# Fitting a nanobody to ribosomal protein L7AE

A phenylalanine sits on a helix of the ribosomal protein L7AE from Bacillota, offering a flat, oily ring in a neighborhood rich in charged side chains. Our binder for this target is a 126-residue nanobody.

Target sequence: MAIDKLATATEKTVGFKQTKKAIEKGKAKLVFLAKDADDHIFNPLLELCQQKGVVYEIVDTMEQLGKASGIQVGAAAAAVIEE

Starting nanobody: QVQLVESGGGLVQPGGSLRLSCAASGSISSYEMMGWYRQAPGKQRELVAHIFSDGRTGYADSVKGRFTISRDNAKNTVYLQMNSLKPEDTAVYYCNEDYFDRYGGVYRRILRYDSWGQGTQVTVSS

Co-folded model of the target and the binder:
């Protein structure tokens, strides 16, 4: 359900830097984090979501998240943008 | 609503070890992620370590190689083994969980950490 919103979203971020910026600016509606991502990516984004009160979902693998994001490689993080 | 109780803190010398326990009032097998957090006076609470239901773990860089998180589903307990303790590890340590609804094959995460326990104090001092 939630990952379907990422697949069909016209405005989204994919990757650490874009997703982090979107959370910081309050533009991230729903964040996805892959649980096999490196700690230095997963941990800061998790903590930022908790701090900012952003709803997040944990996805099983970076491969699954990359596919849902419409890219040919794995993704550690992604977000649906509010506008 | 599952209650979590932290224990095992204390006063130790630098280089010492402690093992923290997080006892749950119910089954922890339904929690996709559980974690240890800490808060030093005047600082924000920070993530220390986390463990997923499939056993995968992650750590803050400041504790990697010194701390080990583990879980025992039969005892409904998550542990944090802390070795080679340093004065900067001094903090109140808390555990918390994220509920993960696996029904119908749809994964949903509902953040449930607006309720923190009392924590357990760890003090590393000569």

Numbering runs sequentially along each chain, with no antibody scheme. Structures and outcomes alike are computed, not measured in an assay. Each step makes a few replacements in the parent, meaning the best design so far.

## The CDR loops

Step 1 makes F52Y and Y59E in CDR2, and modeling suggests that the binder loses affinity. One adds a hydroxyl and the other trades a ring for an acid. Neither the starting design nor this variant docks convincingly, so contacts cannot explain the loss.

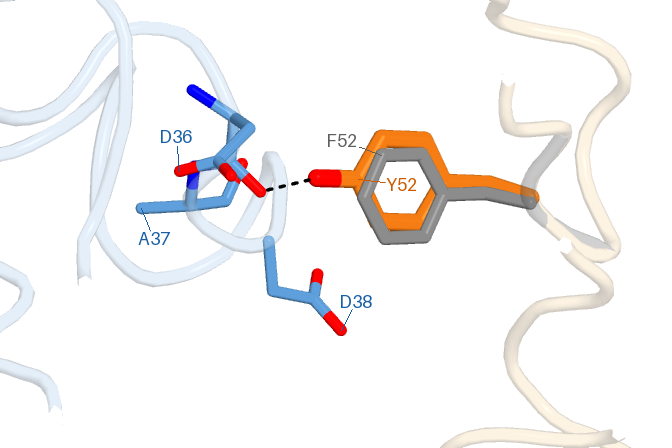
F52Y near target Asp36, Ala37 and Asp38, with the designs superposed; in close-ups the old side chain is gray, the new one orange and the target blue. Each close-up shows one of several predicted models, with close polar atoms joined by dashes; the text follows the consensus of the predictions, so the two can differ.

Step 2 pairs F52R with R109G, and the prediction flags a possible affinity loss. CDR2 gains a positive charge while CDR3 gives one up, and the binding position remains uncertain.

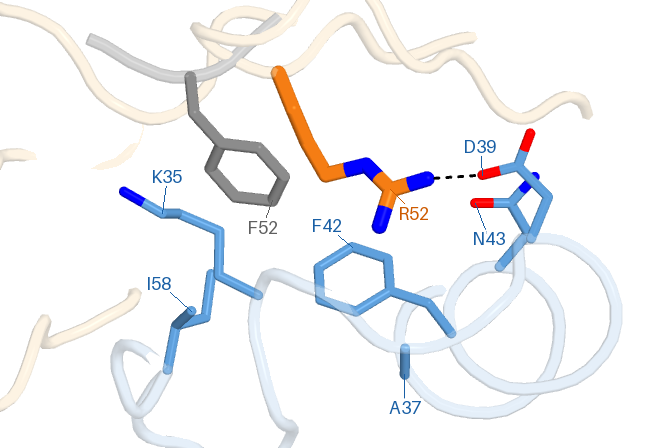
F52R with target residues including Lys35, Asp39 and Phe42.

In step 3, the D54E and Y113E form is predicted to perform worse than the parent. It lengthens an acid in CDR2 and adds another in CDR3, again with no reliable contacts to interpret.

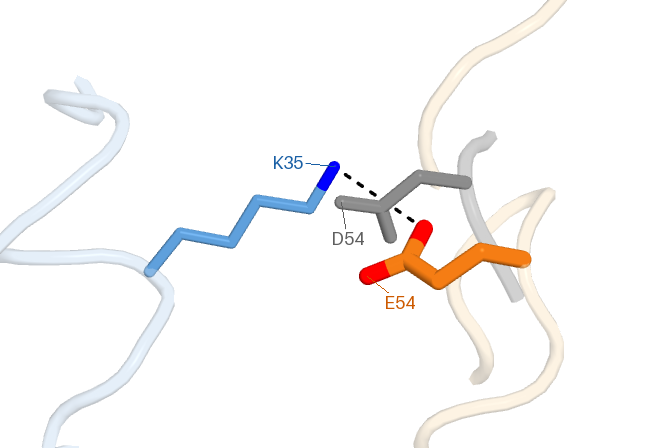
D54E beside target Lys35.

Step 4 combines D54Q, F100V and R108N, and affinity declines in silico. Removing opposite charges and shrinking a CDR3 ring does not settle the nanobody onto the target.

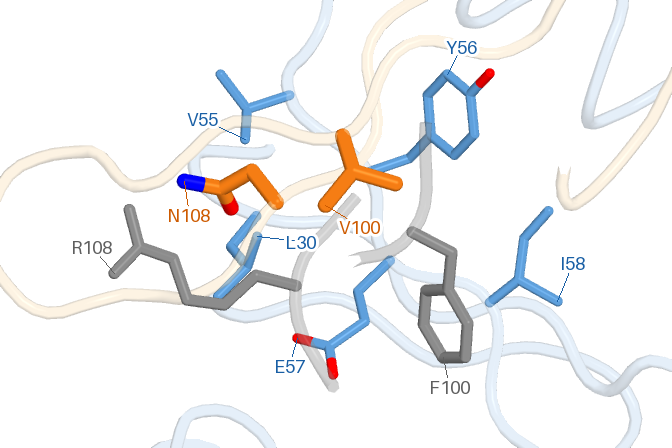
R108N and F100V with target Leu30 and Val55 through Ile58.

For step 5's Y59N and R109I variant, predicted affinity falls. A small amide replaces a ring and a branched hydrocarbon replaces a charge, but the docking is too uncertain to blame either. The starting design remains the parent.

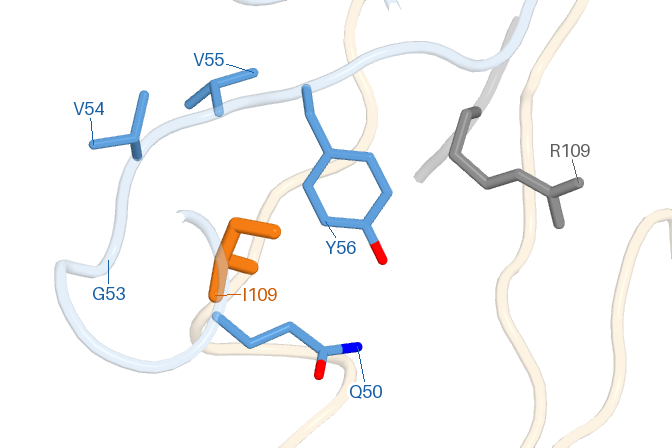
R109I near target Gln50 and Gly53 through Tyr56, with the designs superposed.

Swapping in E32N and Y103S at step 6 is expected to leave a far stronger binder, and this becomes the parent. A well-defined complex appears, with CDR2 against the target's Phe42 helix and CDR3 along the strand bearing Ile58.

Yet the binder's Asn32 in CDR1 makes no lasting contact, and Ser103 in CDR3 only brushes target Met1. Dropping an acid might help near an acidic surface, or the loops might shift, but the contacts don't explain the gain.

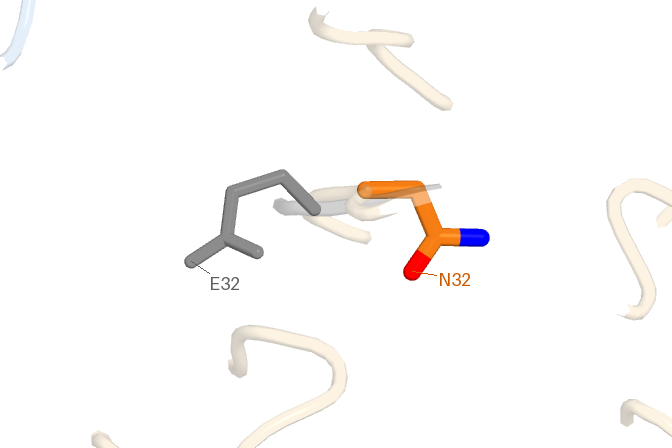
E32N with the designs superposed and no target residue close enough to draw.

## The helix face and the strand edge

Step 7 brings H50L, F52M and R56Y, and modeling suggests a large loss of affinity. In the parent, the binder's His50 hydrogen-bonds to target Asn43, and its Phe52 nestles against Phe42, Leu46 and Ile58. Its Arg56 forms a salt bridge with Asp39 and hydrogen-bonds to the backbone of Lys35 and Ala37.

The variant no longer docks reliably. Leucine's side chain cannot hydrogen-bond and tyrosine cannot form the salt bridge, so several anchors probably go together.

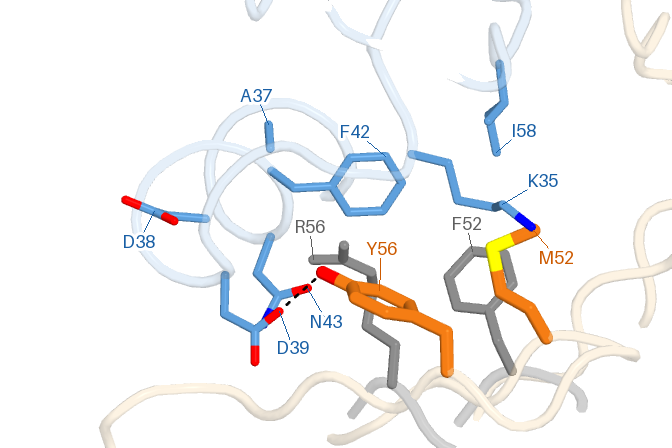
R56Y and F52M with target residues including Lys35, Asp39, Phe42 and Ile58.

Step 8 makes G58R and V106D, flagged as a possible large affinity loss. The binder's Gly58 in CDR2 grazes target Asn43, while its Val106 in CDR3 rests on Ile3 and Glu57. Arginine may crowd the helix, and aspartate would put an acid beside an acid. Either could explain why the defined complex disappears.

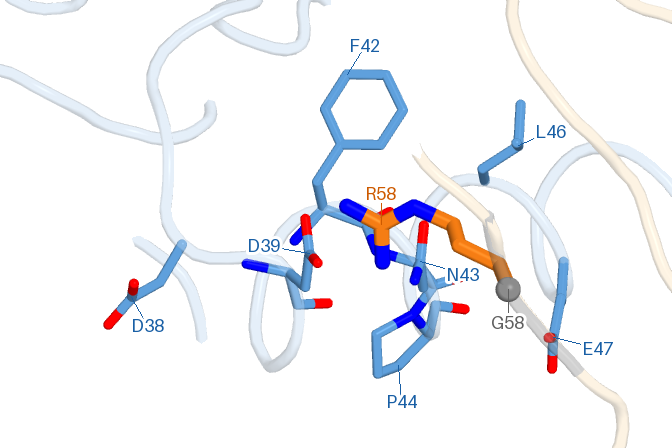
G58R superposed on the parent complex, near target Asp39, Phe42 and Asn43.

At step 9, the F52L, G58E and Y107F form performs far worse than the parent in the model, with no settled position. The binder's Tyr107 lies against target Ile58, and their backbones share a hydrogen bond. Phenylalanine could in principle keep both interactions, so suspicion also falls on the lost ring at 52 and the added bulk at 58.

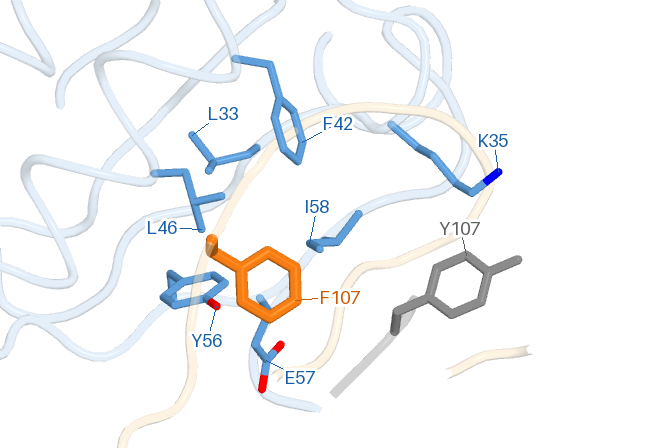
Y107F superposed on the parent complex, near target Lys35, Phe42 and Ile58.

Step 10 tries G58R with V106L, and in silico affinity declines sharply as the docking again turns uncertain. Leucine keeps the hydrophobic character that valine brings to target Ile3, so the acid at 106 is probably not step 8's whole story. Tight space at either binder position would fit these results.

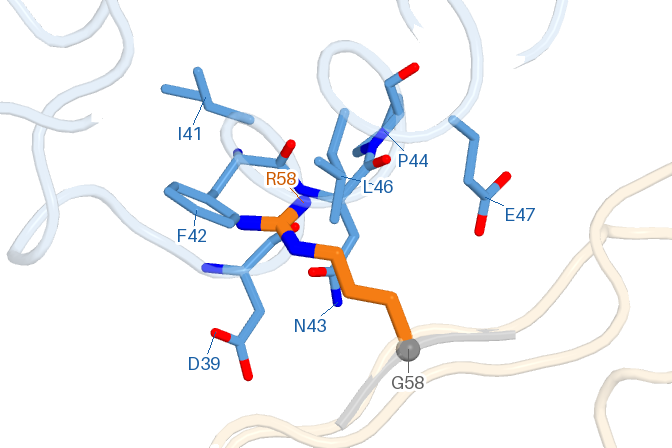
G58R superposed on the parent complex, near target Phe42, Asn43 and Leu46.

For step 11's M33Q, V106R and Y107R variant, predicted affinity falls steeply and no dependable complex forms. The binder's Met33 in CDR1 normally leans on target Leu46, while Val106 and Tyr107 cover Ile3 and Ile58. An amide and two positive charges are plausibly poor partners for these oily residues.

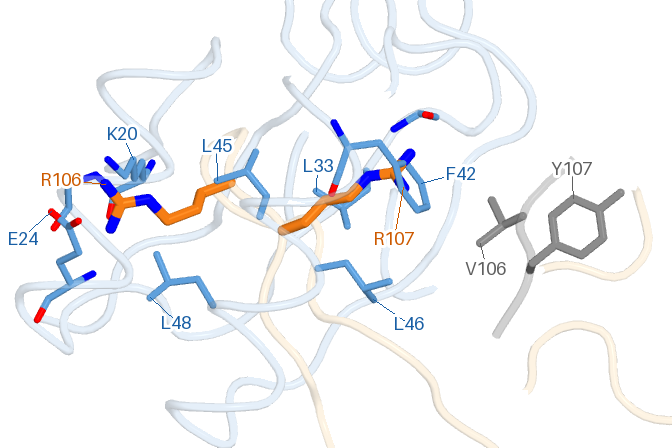
Y107R and V106R superposed on the parent complex, with target residues including Leu33, Phe42 and Leu46.

Swapping in F52M and R109K at step 12 is predicted to leave a far weaker binder with no clear footing. Both replacements look mild. But methionine lacks the flat ring that meets target Phe42, and lysine lacks the flat tip of Arg109, which lies against target Tyr56. Shape may matter beyond hydrophobicity and charge.

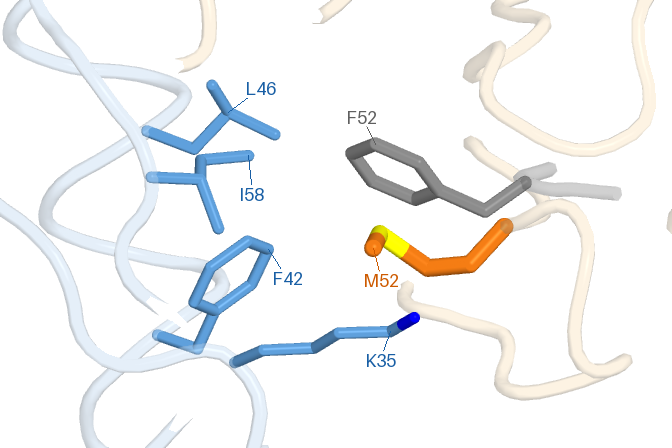
F52M with target Lys35, Phe42, Leu46 and Ile58.

With V106M and R108Y in step 13, modeling suggests that the binder loses much of its affinity, along with its defined position. The parent's Arg108 only skims target Glu57, though its charge may still help there. Methionine, meanwhile, lacks the compact, branched shape that Val106 presents to Ile3 and Glu57. The step 6 design stays the parent.

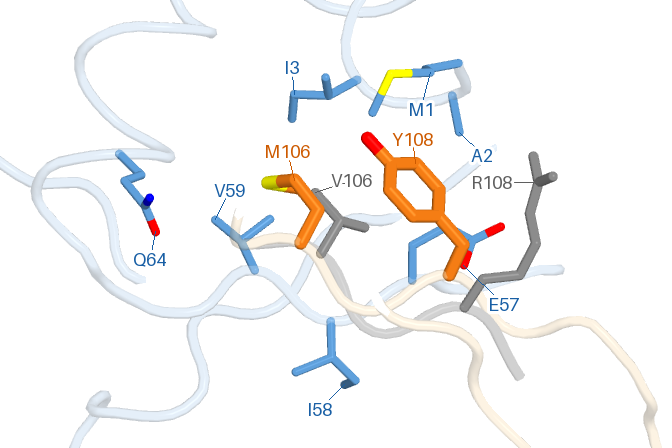
V106M and R108Y with target residues including Ile3, Glu57 and Ile58.

## Around the target's Lys35 and N-terminus

Step 14 introduces R56K and G104R, flagged as a possible affinity gain, and both carry forward. The binder's Lys56 keeps arginine's salt bridge to target Asp39, its contact with Phe42 and its hydrogen bond to the Lys35 backbone. It also packs against Lys35, but the bond to Ala37 goes, as does one from the binder's Thr57 backbone to Asn43.

In CDR3, Arg104 keeps glycine's backbone hydrogen bond to target Gln64 and adds a side chain lying against Met1. That extra packing may contribute, though neither replacement is tested alone.

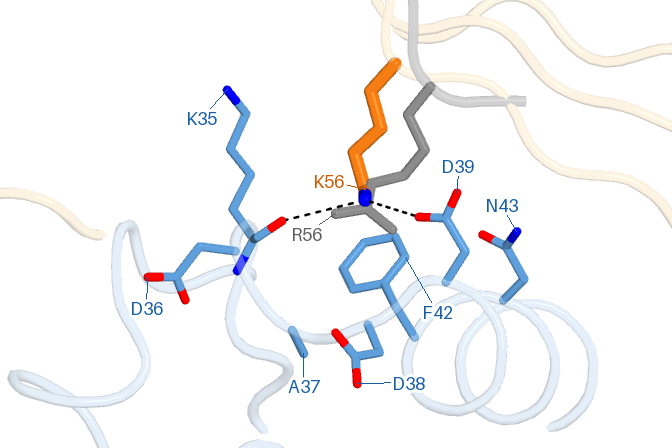
R56K with target Lys35 through Asp39, Phe42 and Asn43.

In step 15, the Y99P, S103Y and L111N form is predicted to perform far better than the parent, and takes its place. The binder's restored Tyr103 packs against target Met1, which serine only brushes. Positions 99 and 111 make no persistent contact before or after, so any effect is probably indirect, perhaps with proline stiffening CDR3.

The rest of the interface adjusts. The binder's Met33 now packs against target Phe42, Leu46 and Ile58, while His50 stops packing on Asn43 and Leu46, and Lys56 loses its salt bridge to Asp39. That bridge is apparently dispensable in this setting.

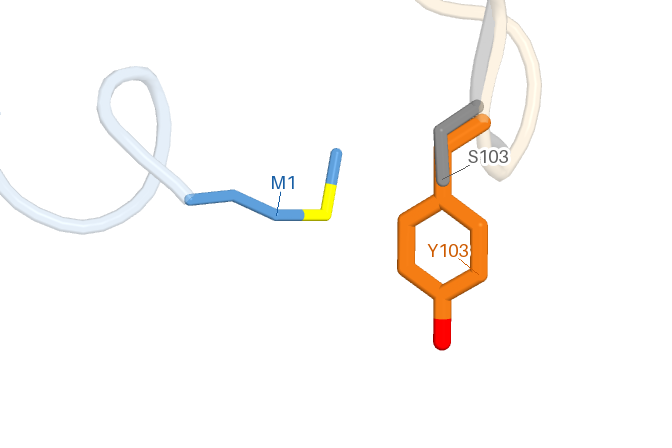
S103Y beside target Met1.

Step 16 combines F52Q, R104H and R109E, and in silico affinity drops far below the parent's, with no trustworthy complex. By now the binder's Phe52 packs against target Lys35 and Ile58, and Arg104 against Met1. Arg109 lies along Val55 and Glu57, hydrogen-bonding to Glu57 and the Tyr56 backbone. Glutamate there would likely repel Glu57, while the other replacements may weaken the packing.

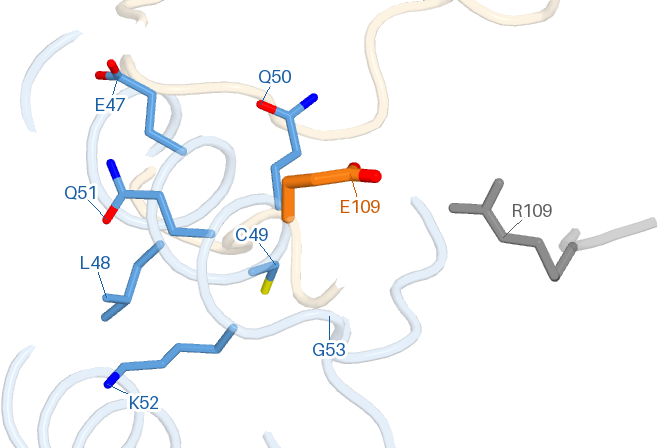
R109E superposed on the parent complex, near target Glu47 through Gly53.

## What L7AE wants from a binder

The best design comes from step 15 and is predicted to bind far better than the start. Its net replacements are E32N, R56K, Y99P, G104R and L111N.

Final nanobody: QVQLVESGGGLVQPGGSLRLSCAASGSISSYNMMGWYRQAPGKQRELVAHIFSDGKTGYADSVKGRFTISRDNAKNTVYLQMNSLKPEDTAVYYCNEDPFDRYRGVYRRINRYDSWGQGTQVTVSS

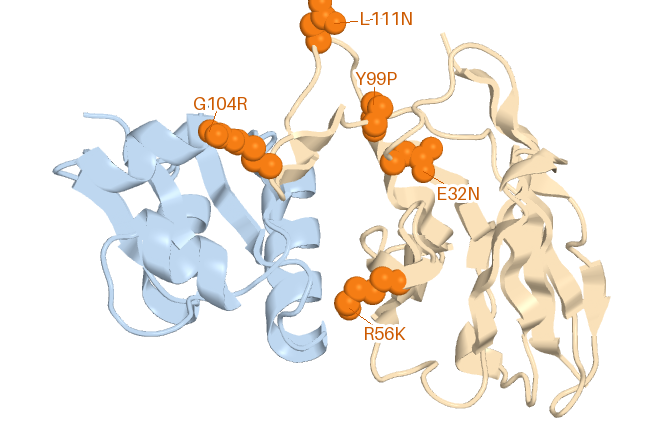
The final complex, with the target pale blue, the binder pale orange and side chains that differ from the start as orange spheres.

The predictions favor hydrophobic cover for the target's Phe42, Leu46 and Ile58, supplied by the binder's Met33, Phe52, Phe100 and Tyr107. They also favor a CDR3 that follows the target's strand, with backbone hydrogen bonds from Gly105 to Asp60 and Tyr107 to Ile58, and Arg109 beside Glu57. Tyr103, Arg104 and the compact Val106 gather around target Met1.

At the rim, the modeled complex pairs opposite charges: binder Asp54 with target Lys35, Lys64 with Asp39, and Arg102 with Asp60. The binder's Lys56 reaches the Lys35 backbone, His50 hydrogen-bonds to Asn43, and framework residues Tyr37 and Leu47 meet the helix at Gln50 and Glu47.

The predictions disfavor giving up Phe52 or Arg109, enlarging Gly58 or Val106, and pointing acids at the target's Glu57. Because every step changes several residues, these preferences are inferred from combinations.